How can an antibody grip a small hydrophobic patch surrounded by charges? This site on a DNA polymerase beta domain protein region from Cyanophyceae sets phenylalanine and leucine among glutamate, aspartate and lysine. A binder must cover the nonpolar surface without stranding charged groups away from water.

The target sequence: MKATVFKTNQSSLGNSMIDQRKILAEVKNFTQELYQDKLDKIILFGSRARGDYRQDSDVDILIVLKNDFHYSQEIEKTSDFIAKLSLNYDMVISRSFTNSFDYRNSKTPFFLNVRREGIIL

The starting antibody Fv: VH: EVQLVQSGAEVKKPGESLKISCKGSGYTFTKYWLGWVRQMPGKGLEWMGYIMIRYDVSRYSEKFKVQVTISADKSISTAYLQWSSLKASDTAMYYCARGKIDFGSPIYIDVWGQGTLVTVSS VL: DIVMTQTPLSLSVTPGQPASISCRSSQSLLLSSGKNYLHWYLQKPGQSPQLLIYEASKRASGVPDRFSGSGSGTDFTLKISRVEAEDVGVYYCMQTYDVPYTFGQGTKVEIK

A model of the two together, with the target as the first chain:
């Protein structure tokens, strides 16, 4: 198993971490410009926040907005950027939205896990 | 000096296409939004839409969404407003407008172009 | 859409006298951060609009201190403490709270 084409998981994970940092920086910059003062925070969650991801795992983003919003409108506002970014890095980037009140106060397993494990960008 | 310089006046017939331009200078073009504002003869100001130049993402007033296309060419610091088929009701002054972006602050227009008069008549 | 309503639509002022323009929005422009997404522009005759006031009360660079903005939420006021000849034109309020951004109808200020 010493063929020159064989590569370790560490090399593949190293490249994935470089791309992840670039993706998160672009998401942060875009989201800050789009939402400005309406943005509370941006959170990486899921396997990439826990550190137990595979190279092909989604990049899961939660966008926390200070006020109530219409979910379909926020999806529309971000779809072109997310599609372009996913294509550029050949990675699945997923975004979700919540308001600040629900992020702080919801007791569903999802929000309990995000508050415990999520990485604020 | 920050400037937005627009292309010259246009006289067109209904059904013709048109692309007018707005060249930014004296600043980093990709760090700002660039929008378009219509002023019909003797009327007030109407916001049409903007482009987030860095991301090539445009947003429109619903009234204009299918009527015009807003685009930019980053390599020459130029934004565009384009019609595929002009109508007489498109006769107006068109301003390009730079949207100032600071995190934690509202966007607002801080610099305006000189305007491009578009006249559409038979 | 957020509707912006200006009153009066026309104002004739004796030079040196104060002027006051009201702008009302159909919904609050105040975000939880305490900032108002309301701005004022002046379009002098034959010119492009220019920024006067941003965030309801902040004067743009180079704007004389006789111009002041106040108000919050849905009710905003632009005041000119002493109107001068160069202040003639049409004043617009504008909201940037949500797309589509919208202007008031304009207030034409003239000298008597």
């Amino acid at each position: 198993m010493k063929a020159t084409v064989f590569k370790t998981n560490q090399s593949s994970l190293g490249n994935s971490m470089i791309d992840q940092r670039k993706i998160l920086a672009e998401v942060k910059n875009f989201t800050q410009e789009l939402y400005q003062d309406k943005l509370d925070k941006i959170i990486l969650f899921g396997s990439r926040a826990r550190g137990d991801y595979r190279q092909d795992s989604d990049v899961d983003i939660l966008i926390v907005l200070k006020n109530d919003f219409h979910y379909s409108q926020e999806i529309e506002k971000t779809s072109d950027f997310i599609a372009k970014l996913s294509l550029n890095y050949d990675m699945v980037i997923s975004r979700s939205f919540t308001n600040s009140f629900d992020y702080r106060n919801s007791k569903t397993p999802f929000f309990l896990n995000v508050r415990r494990e999520g990485i604020i960008l | 000096e920050v400037q937005l310089v627009q292309s010259g006046a246009e006289v067109k017939k209904p059904g013709e296409s048109l692309k007018i331009s707005c060249k930014g200078s004296g600043y980093t073009f990709t760090k700002y939004w660039l929008g378009w504002v219509r002023q019909m003869p003797g009327k007030g100001l109407e916001w049409m839409g903007y482009i987030m130049i860095r991301y090539d993402v445009s947003r429109y007033s619903e009234k204009f969404k299918v009527q015009v296309t807003i685009s930019a060419d980053k390599s020459i610091s130029t934004a565009y407003l384009q019609w595929s088929s002009l109508k007489a009701s498109d006769t107006a002054m068109y301003y390009c407008a730079r949207g100032k972006i600071d995190f934690g602050s509202p966007i607002y227009i801080d610099v305006w172009g000189q305007g491009t008069l578009v006249t559409v008549s038979s | 859409d957020i509707v912006m309503t200006q009153t009066p639509l026309s104002l004739s002022v004796t030079p040196g006298q104060p002027a006051s323009i009201s702008c009302r929005s159909s919904q609050s422009l105040l975000l939880s951060s305490g900032k108002n997404y309301l701005h004022w522009y002046l379009q002098k005759p034959g010119q492009s609009p220019q920024l006067l006031i941003y965030e309801a009360s902040k004067r743009a660079s180079g704007v004389p201190d006789r111009f002041s903005g106040s108000g919050s939420g849905t009710d905003f006021t632009l005041k000119i403490s002493r109107v001068e000849a160069e202040d003639v034109g049409v004043y617009y309020c504008m909201q940037t709270y949500d797309v589509p951004y919208t202007f008031g109808q304009g207030t034409k200020v003239e000298i008597k």

Structures and binding outcomes here are computed predictions, with no measurements behind them. H: and L: mark the antibody's heavy and light chains, each numbered sequentially; unprefixed residues are the target's. Each step modifies the incumbent, the best design so far, and is compared with it.

## Step 1: An acidic pair

What happens on changing H:tyrosine 55 to aspartate and H:aspartate 56 to glutamate? Predicted binding is far weaker. In the incumbent's CDR-H2 loop, H:Tyr55 lies against Asn29, Phe30, Glu33 and Phe81 and hydrogen-bonds to the Phe30 backbone, while H:Asp56 forms a salt bridge with Lys84. The variant cannot be placed reliably, but a small carboxylate seems poorly suited to aromatic rings and acidic Glu33.

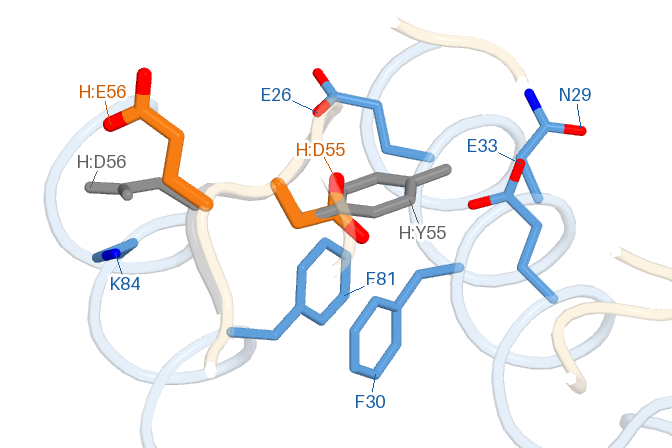
H:tyrosine 55 to aspartate and H:aspartate 56 to glutamate are overlaid on the earlier pose, with old side chains gray, new ones orange, and target residues including Phe30, Phe81 and Lys84 blue. Dashes in these pictures mark polar contacts in a single prediction; a bond that most other predictions lack is treated as absent in the text.

## Step 2: Aspartate and asparagine

How does H:tyrosine 55 to aspartate fare alongside L:serine 33 to asparagine? This variant is expected to be a weaker binder. It removes the same ring and alters a CDR-L1 serine that hydrogen-bonds to Asp37. Its binding geometry is uncertain, though the replacement shared with step 1 points toward lost aromatic packing.

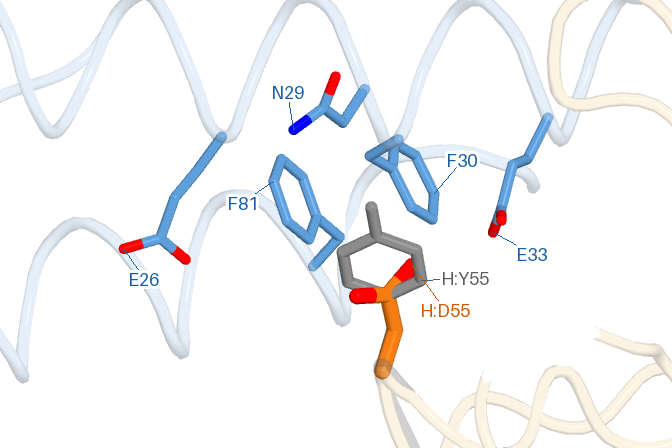
H:tyrosine 55 to aspartate is superimposed on the earlier pose beside Phe30, Glu33 and Phe81.

## Step 3: Leucine and glutamate

What about H:tyrosine 50 to leucine with L:valine 99 to glutamate? The pair is predicted to stabilize the complex greatly, and both replacements enter the incumbent. H:Tyr50 in CDR-H2 only grazes Leu34, and the leucine makes no consistent target contact. In CDR-L3, L:Glu99 just reaches Lys77, where the valine has no lasting partner.

Meanwhile, H:Arg59 no longer holds its positive charge close to Lys77. A better charge balance around that lysine may explain the gain, although neither replacement can be credited alone.

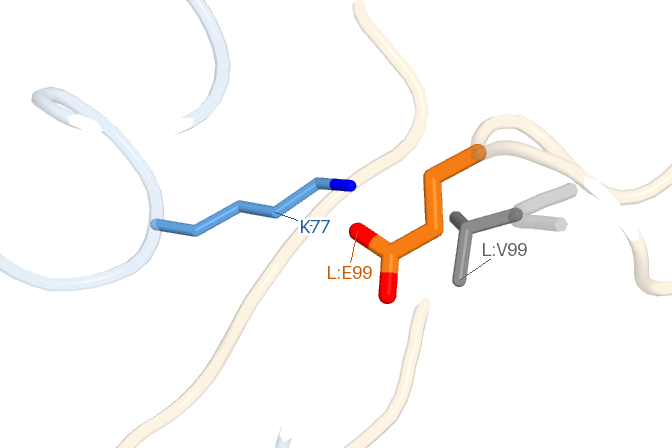
L:valine 99 to glutamate is shown with Lys77.

## Step 4: Two heavy-chain loops

How does the complex respond to H:methionine 52 to asparagine and H:glycine 104 to lysine? These are expected to reduce affinity sharply. H:Met52 nestles against Phe30, Glu33 and Leu34, while H:Gly104 in CDR-H3 brushes Gln36 and Asp37. No dependable arrangement emerges for the variant. A short polar amide probably covers the hydrophobic patch less well than flexible methionine, and lysine may crowd the loop.

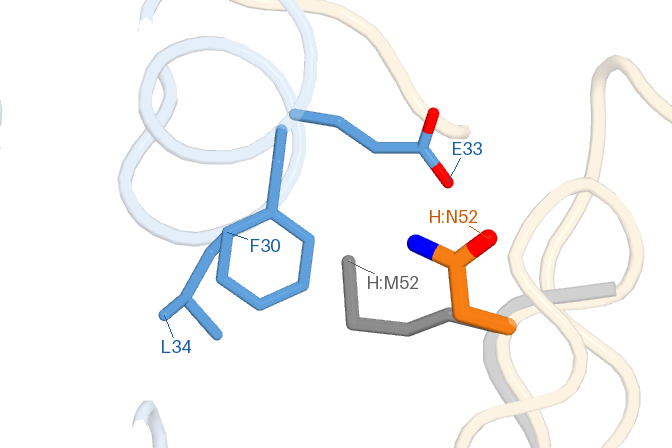
H:methionine 52 to asparagine is laid over the earlier pose near Phe30, Glu33 and Leu34.

## Step 5: Two tyrosines

What follows from H:tyrosine 55 to lysine and L:tyrosine 97 to glutamate? The variant is predicted to bind far worse. Its contacts are unresolved, but lysine, even with a charge complementary to Glu33, lacks the flat face that tyrosine offers Phe30 and Phe81. The CDR-L3 replacement might also disturb the backbone hydrogen bond from L:Tyr97 to Lys38.

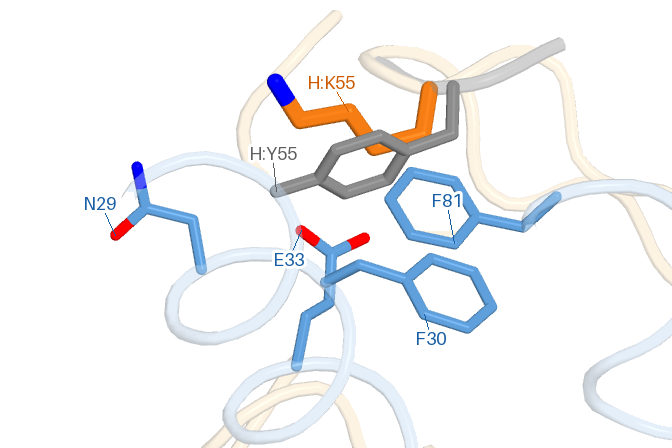
H:tyrosine 55 to lysine appears on the earlier pose with Phe30, Glu33 and Phe81.

## Step 6: Neighbours in CDR-L1

What is the effect of L:leucine 31 to isoleucine with L:serine 32 to leucine? They are predicted to destabilize the complex. L:Leu31 spans two target loops, touching Asp37, Lys38, Lys66 and Asn67; isoleucine retains only Asp37 and Lys38. The new L:Leu32 meets Lys66 more fully than serine does, apparently without compensating. Isoleucine branches closer to the backbone than leucine, so shape may matter here.

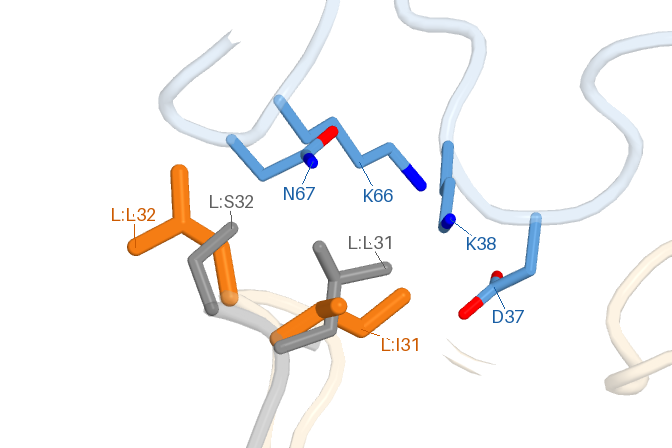
L:leucine 31 to isoleucine and L:serine 32 to leucine are shown with Asp37, Lys38, Lys66 and Asn67.

## Step 7: Tyrosine and valine

Where do H:arginine 59 to tyrosine and H:serine 105 to valine lead? Predicted binding becomes much weaker. H:Arg59 rests against Lys77, and H:Ser105 skims Gln36 and Asp37. With no trustworthy placement of the variant, the cause stays open: a rigid ring may not fit where arginine bends, or valine may disturb CDR-H3.

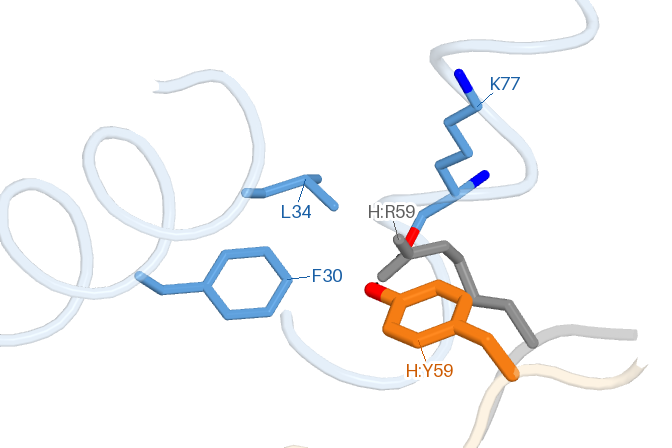
H:arginine 59 to tyrosine is drawn with Phe30, Leu34 and Lys77.

## Step 8: Valine and arginine

What comes of H:tyrosine 55 to valine and H:serine 105 to arginine? The result is expected to be a much weaker binder. Valine is nonpolar, but probably too short to span Phe30 and Phe81, and it has no hydroxyl to offer the Phe30 backbone. Arginine adds bulk at a position near Gln36 and Asp37, though the new contacts cannot be assigned reliably.

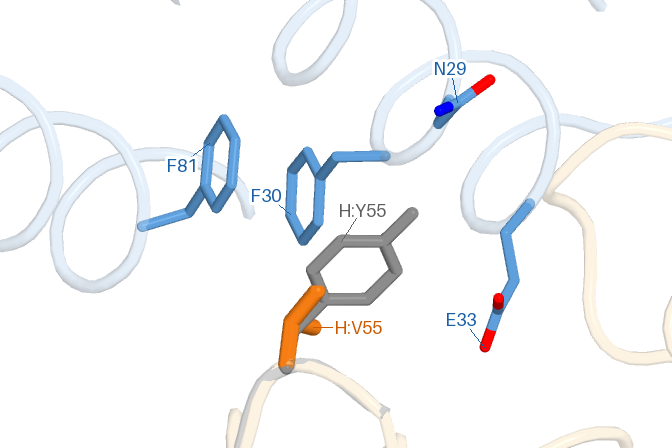
H:tyrosine 55 to valine is overlaid on the earlier pose beside Phe30, Glu33 and Phe81.

## Step 9: The flanks of CDR-H3

What happens with H:glycine 99 to leucine and H:isoleucine 107 to proline? Together they are expected to enhance affinity, and both are carried forward. Contacts do not explain this: H:Leu99, like the glycine, has no persistent target partner, and H:Pro107 grazes Gln36 as isoleucine does. Removing glycine and adding proline both restrict backbone motion, which might hold the loop nearer its bound shape.

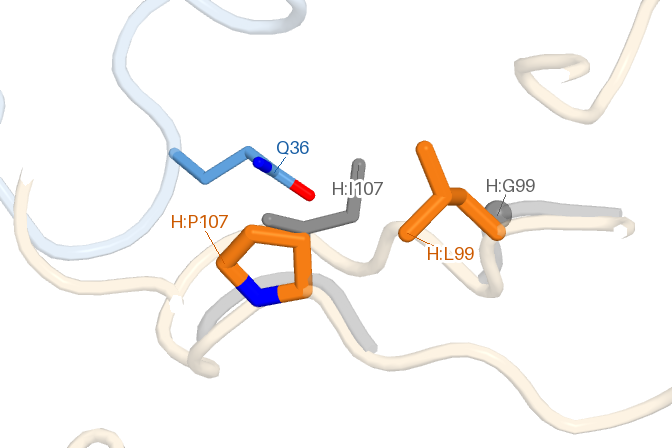
H:isoleucine 107 to proline and H:glycine 99 to leucine appear with Gln36.

## Step 10: Proline and leucine

How do H:aspartate 56 to proline and H:isoleucine 101 to leucine compare with the new incumbent? This design is predicted to bind worse. Proline preserves the backbone hydrogen bond with Lys84, but H:Leu101 touches only Gln36, whereas isoleucine also reaches Glu33.

Elsewhere, H:Asp102 loses its backbone hydrogen bond to Gln36, H:Phe103 leaves Phe-free polar Gln32, and L:Leu31 leaves Lys66. L:Asp98 also approaches the similarly charged Glu74. These shifts seem to outweigh a new hydrogen bond between H:Tyr55 and Glu33.

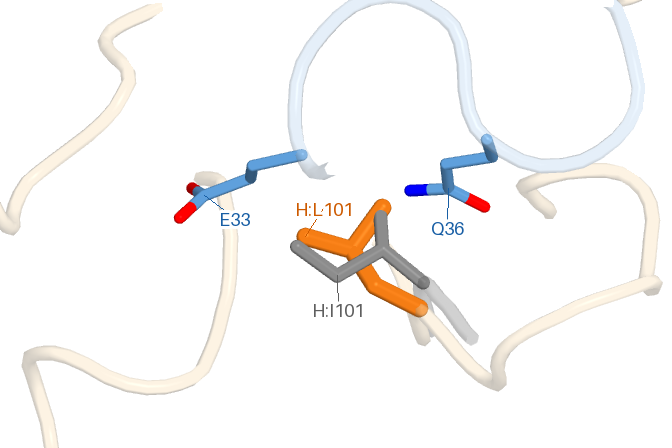
H:isoleucine 101 to leucine is shown beside Glu33 and Gln36.

## Step 11: Two aliphatic positions

What results from H:isoleucine 101 to tyrosine and L:leucine 31 to lysine? The pair is predicted to destabilize the complex severely. The variant has no well-defined binding mode. Tyrosine may be too bulky for isoleucine's place against Glu33 and Gln36, while lysine could face repulsion from Lys38 and Lys66 despite nearby Asp37.

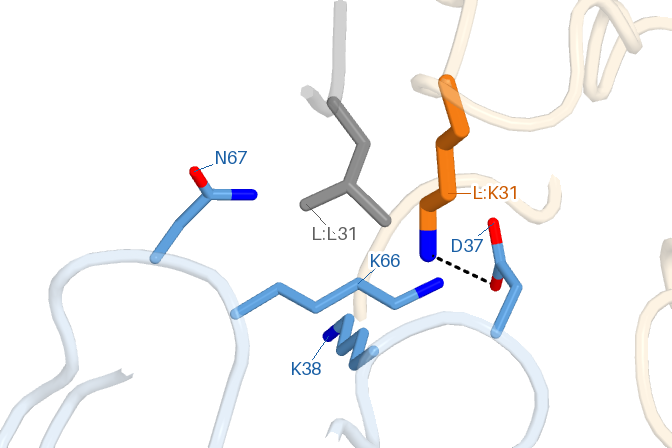
L:leucine 31 to lysine is drawn with Asp37, Lys38, Lys66 and Asn67.

## Step 12: Moving a charge

What if we change H:aspartate 102 to asparagine and H:glycine 104 to aspartate? Predicted binding is about the same, so the incumbent stays. H:Asn102 keeps the backbone hydrogen bond to Gln36, which needs no side-chain charge. H:Asp104 brushes only Asp37, where glycine also brushes Gln36. A new hydrogen bond between the backbones of H:Phe103 and Asp37 brings no evident net gain.

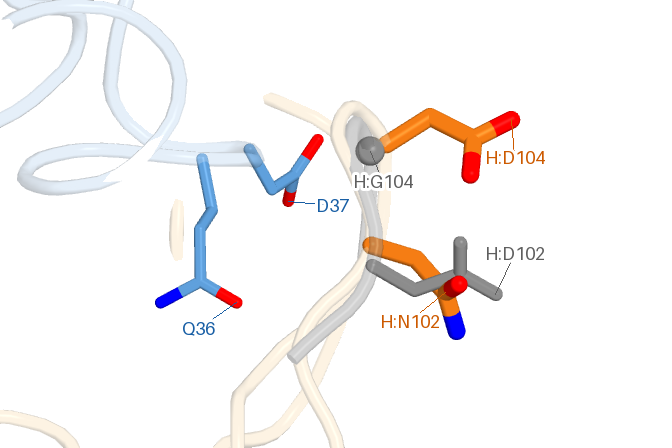
H:aspartate 102 to asparagine and H:glycine 104 to aspartate appear beside Gln36 and Asp37.

## Step 13: Two amides

How do H:lysine 100 to asparagine and H:aspartate 102 to asparagine fare? Expected affinity is essentially unchanged, and neither is kept. Neither H:Lys100 nor its replacement engages the target consistently. H:Asn102 now only skims Gln36, without the backbone hydrogen bond, suggesting that this bond contributes little.

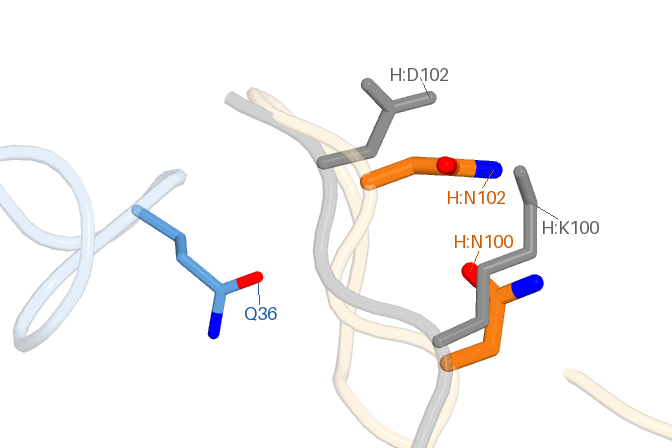
H:aspartate 102 to asparagine and H:lysine 100 to asparagine are shown with Gln36.

## Step 14: A hydroxyl and a methyl

What do H:phenylalanine 103 to tyrosine and L:serine 32 to threonine do? The variant is predicted to bind about as well as the incumbent, which remains. Tyrosine keeps the ring against Gln32 and adds contact with Gln36; threonine, like serine, just reaches Lys66. These positions appear to tolerate small additions.

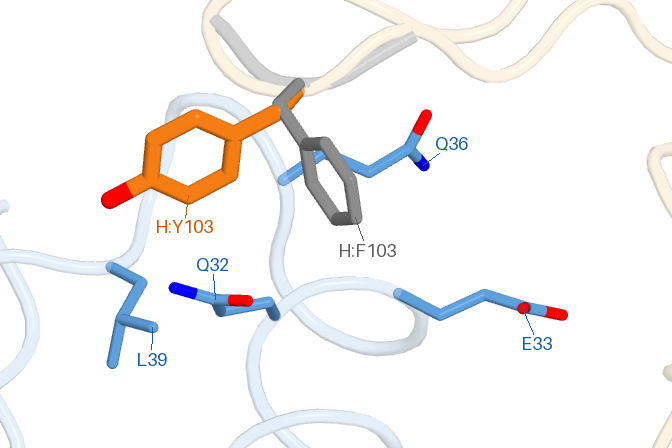
H:phenylalanine 103 to tyrosine is drawn with Gln32, Glu33, Gln36 and Leu39.

## Step 15: Isoleucine and histidine

What follows from H:tyrosine 55 to isoleucine and H:isoleucine 101 to histidine? They are expected to reduce affinity greatly. Both original residues lean on Glu33, and the variant's placement is unclear. Isoleucine probably cannot reproduce tyrosine's aromatic packing and lacks its hydroxyl, while histidine puts a polar ring in an aliphatic position.

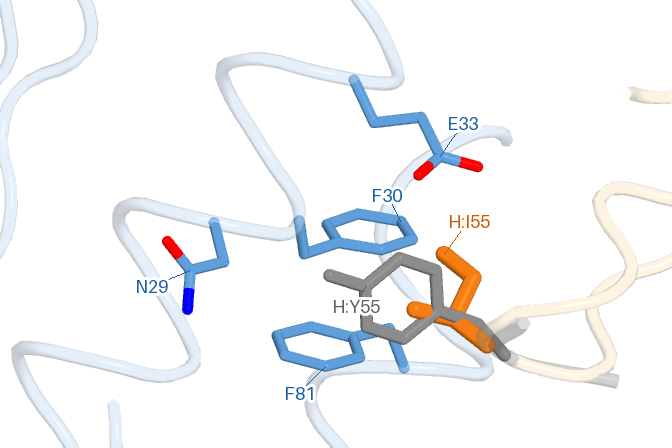
H:tyrosine 55 to isoleucine is superimposed on the earlier pose near Phe30, Glu33 and Phe81.

## What this target asks of a binder

The best design combines H:Leu50 and L:Glu99 from step 3 with H:Leu99 and H:Pro107 from step 9. It is predicted to bind far better than the start, with a confidently modelled interface.

Its sequence: VH: EVQLVQSGAEVKKPGESLKISCKGSGYTFTKYWLGWVRQMPGKGLEWMGLIMIRYDVSRYSEKFKVQVTISADKSISTAYLQWSSLKASDTAMYYCARLKIDFGSPPYIDVWGQGTLVTVSS VL: DIVMTQTPLSLSVTPGQPASISCRSSQSLLLSSGKNYLHWYLQKPGQSPQLLIYEASKRASGVPDRFSGSGSGTDFTLKISRVEAEDVGVYYCMQTYDEPYTFGQGTKVEIK

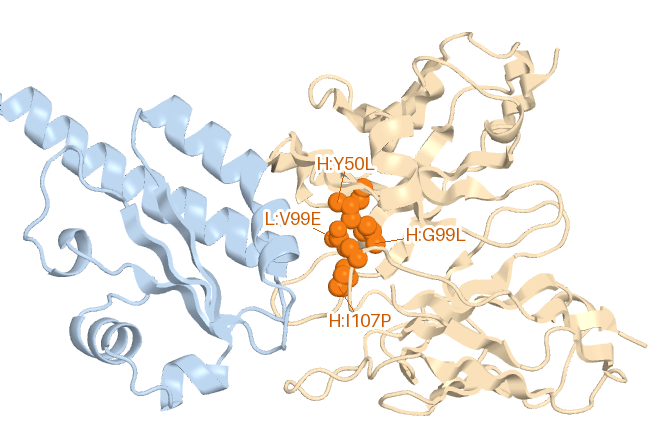
The whole final complex shows the target in pale blue, the binder in pale orange, and side chains that differ from the start as orange spheres.

The predictions favor a CDR-H2 that covers Phe30, Leu34 and Phe81 with aromatic, hydrogen-bonding H:Tyr55 and flexible, nonpolar H:Met52, assisted by H:Trp33 from CDR-H1. Every variant with a charged or aliphatic substitute for H:Tyr55 has weaker predicted binding, although each carries a second replacement.

Around this core, the model pairs opposite charges: H:Arg54 with Glu33, H:Lys65 with Glu76, and L:Asp98 with Lys38. L:Ser33 and L:Tyr37 hydrogen-bond to Asp37. The predictions also favor keeping the particular aliphatic shapes of L:Leu31 and H:Ile101, retaining H:Arg59 with an acidic residue near Lys77, and possibly stiffening the flanks of CDR-H3.

They tolerate modest changes from H:Asp102 to H:Gly104. They argue against shortening or charging the side chains over the hydrophobic patch, placing positive charge between Lys38 and Lys66, and treating leucine and isoleucine as interchangeable.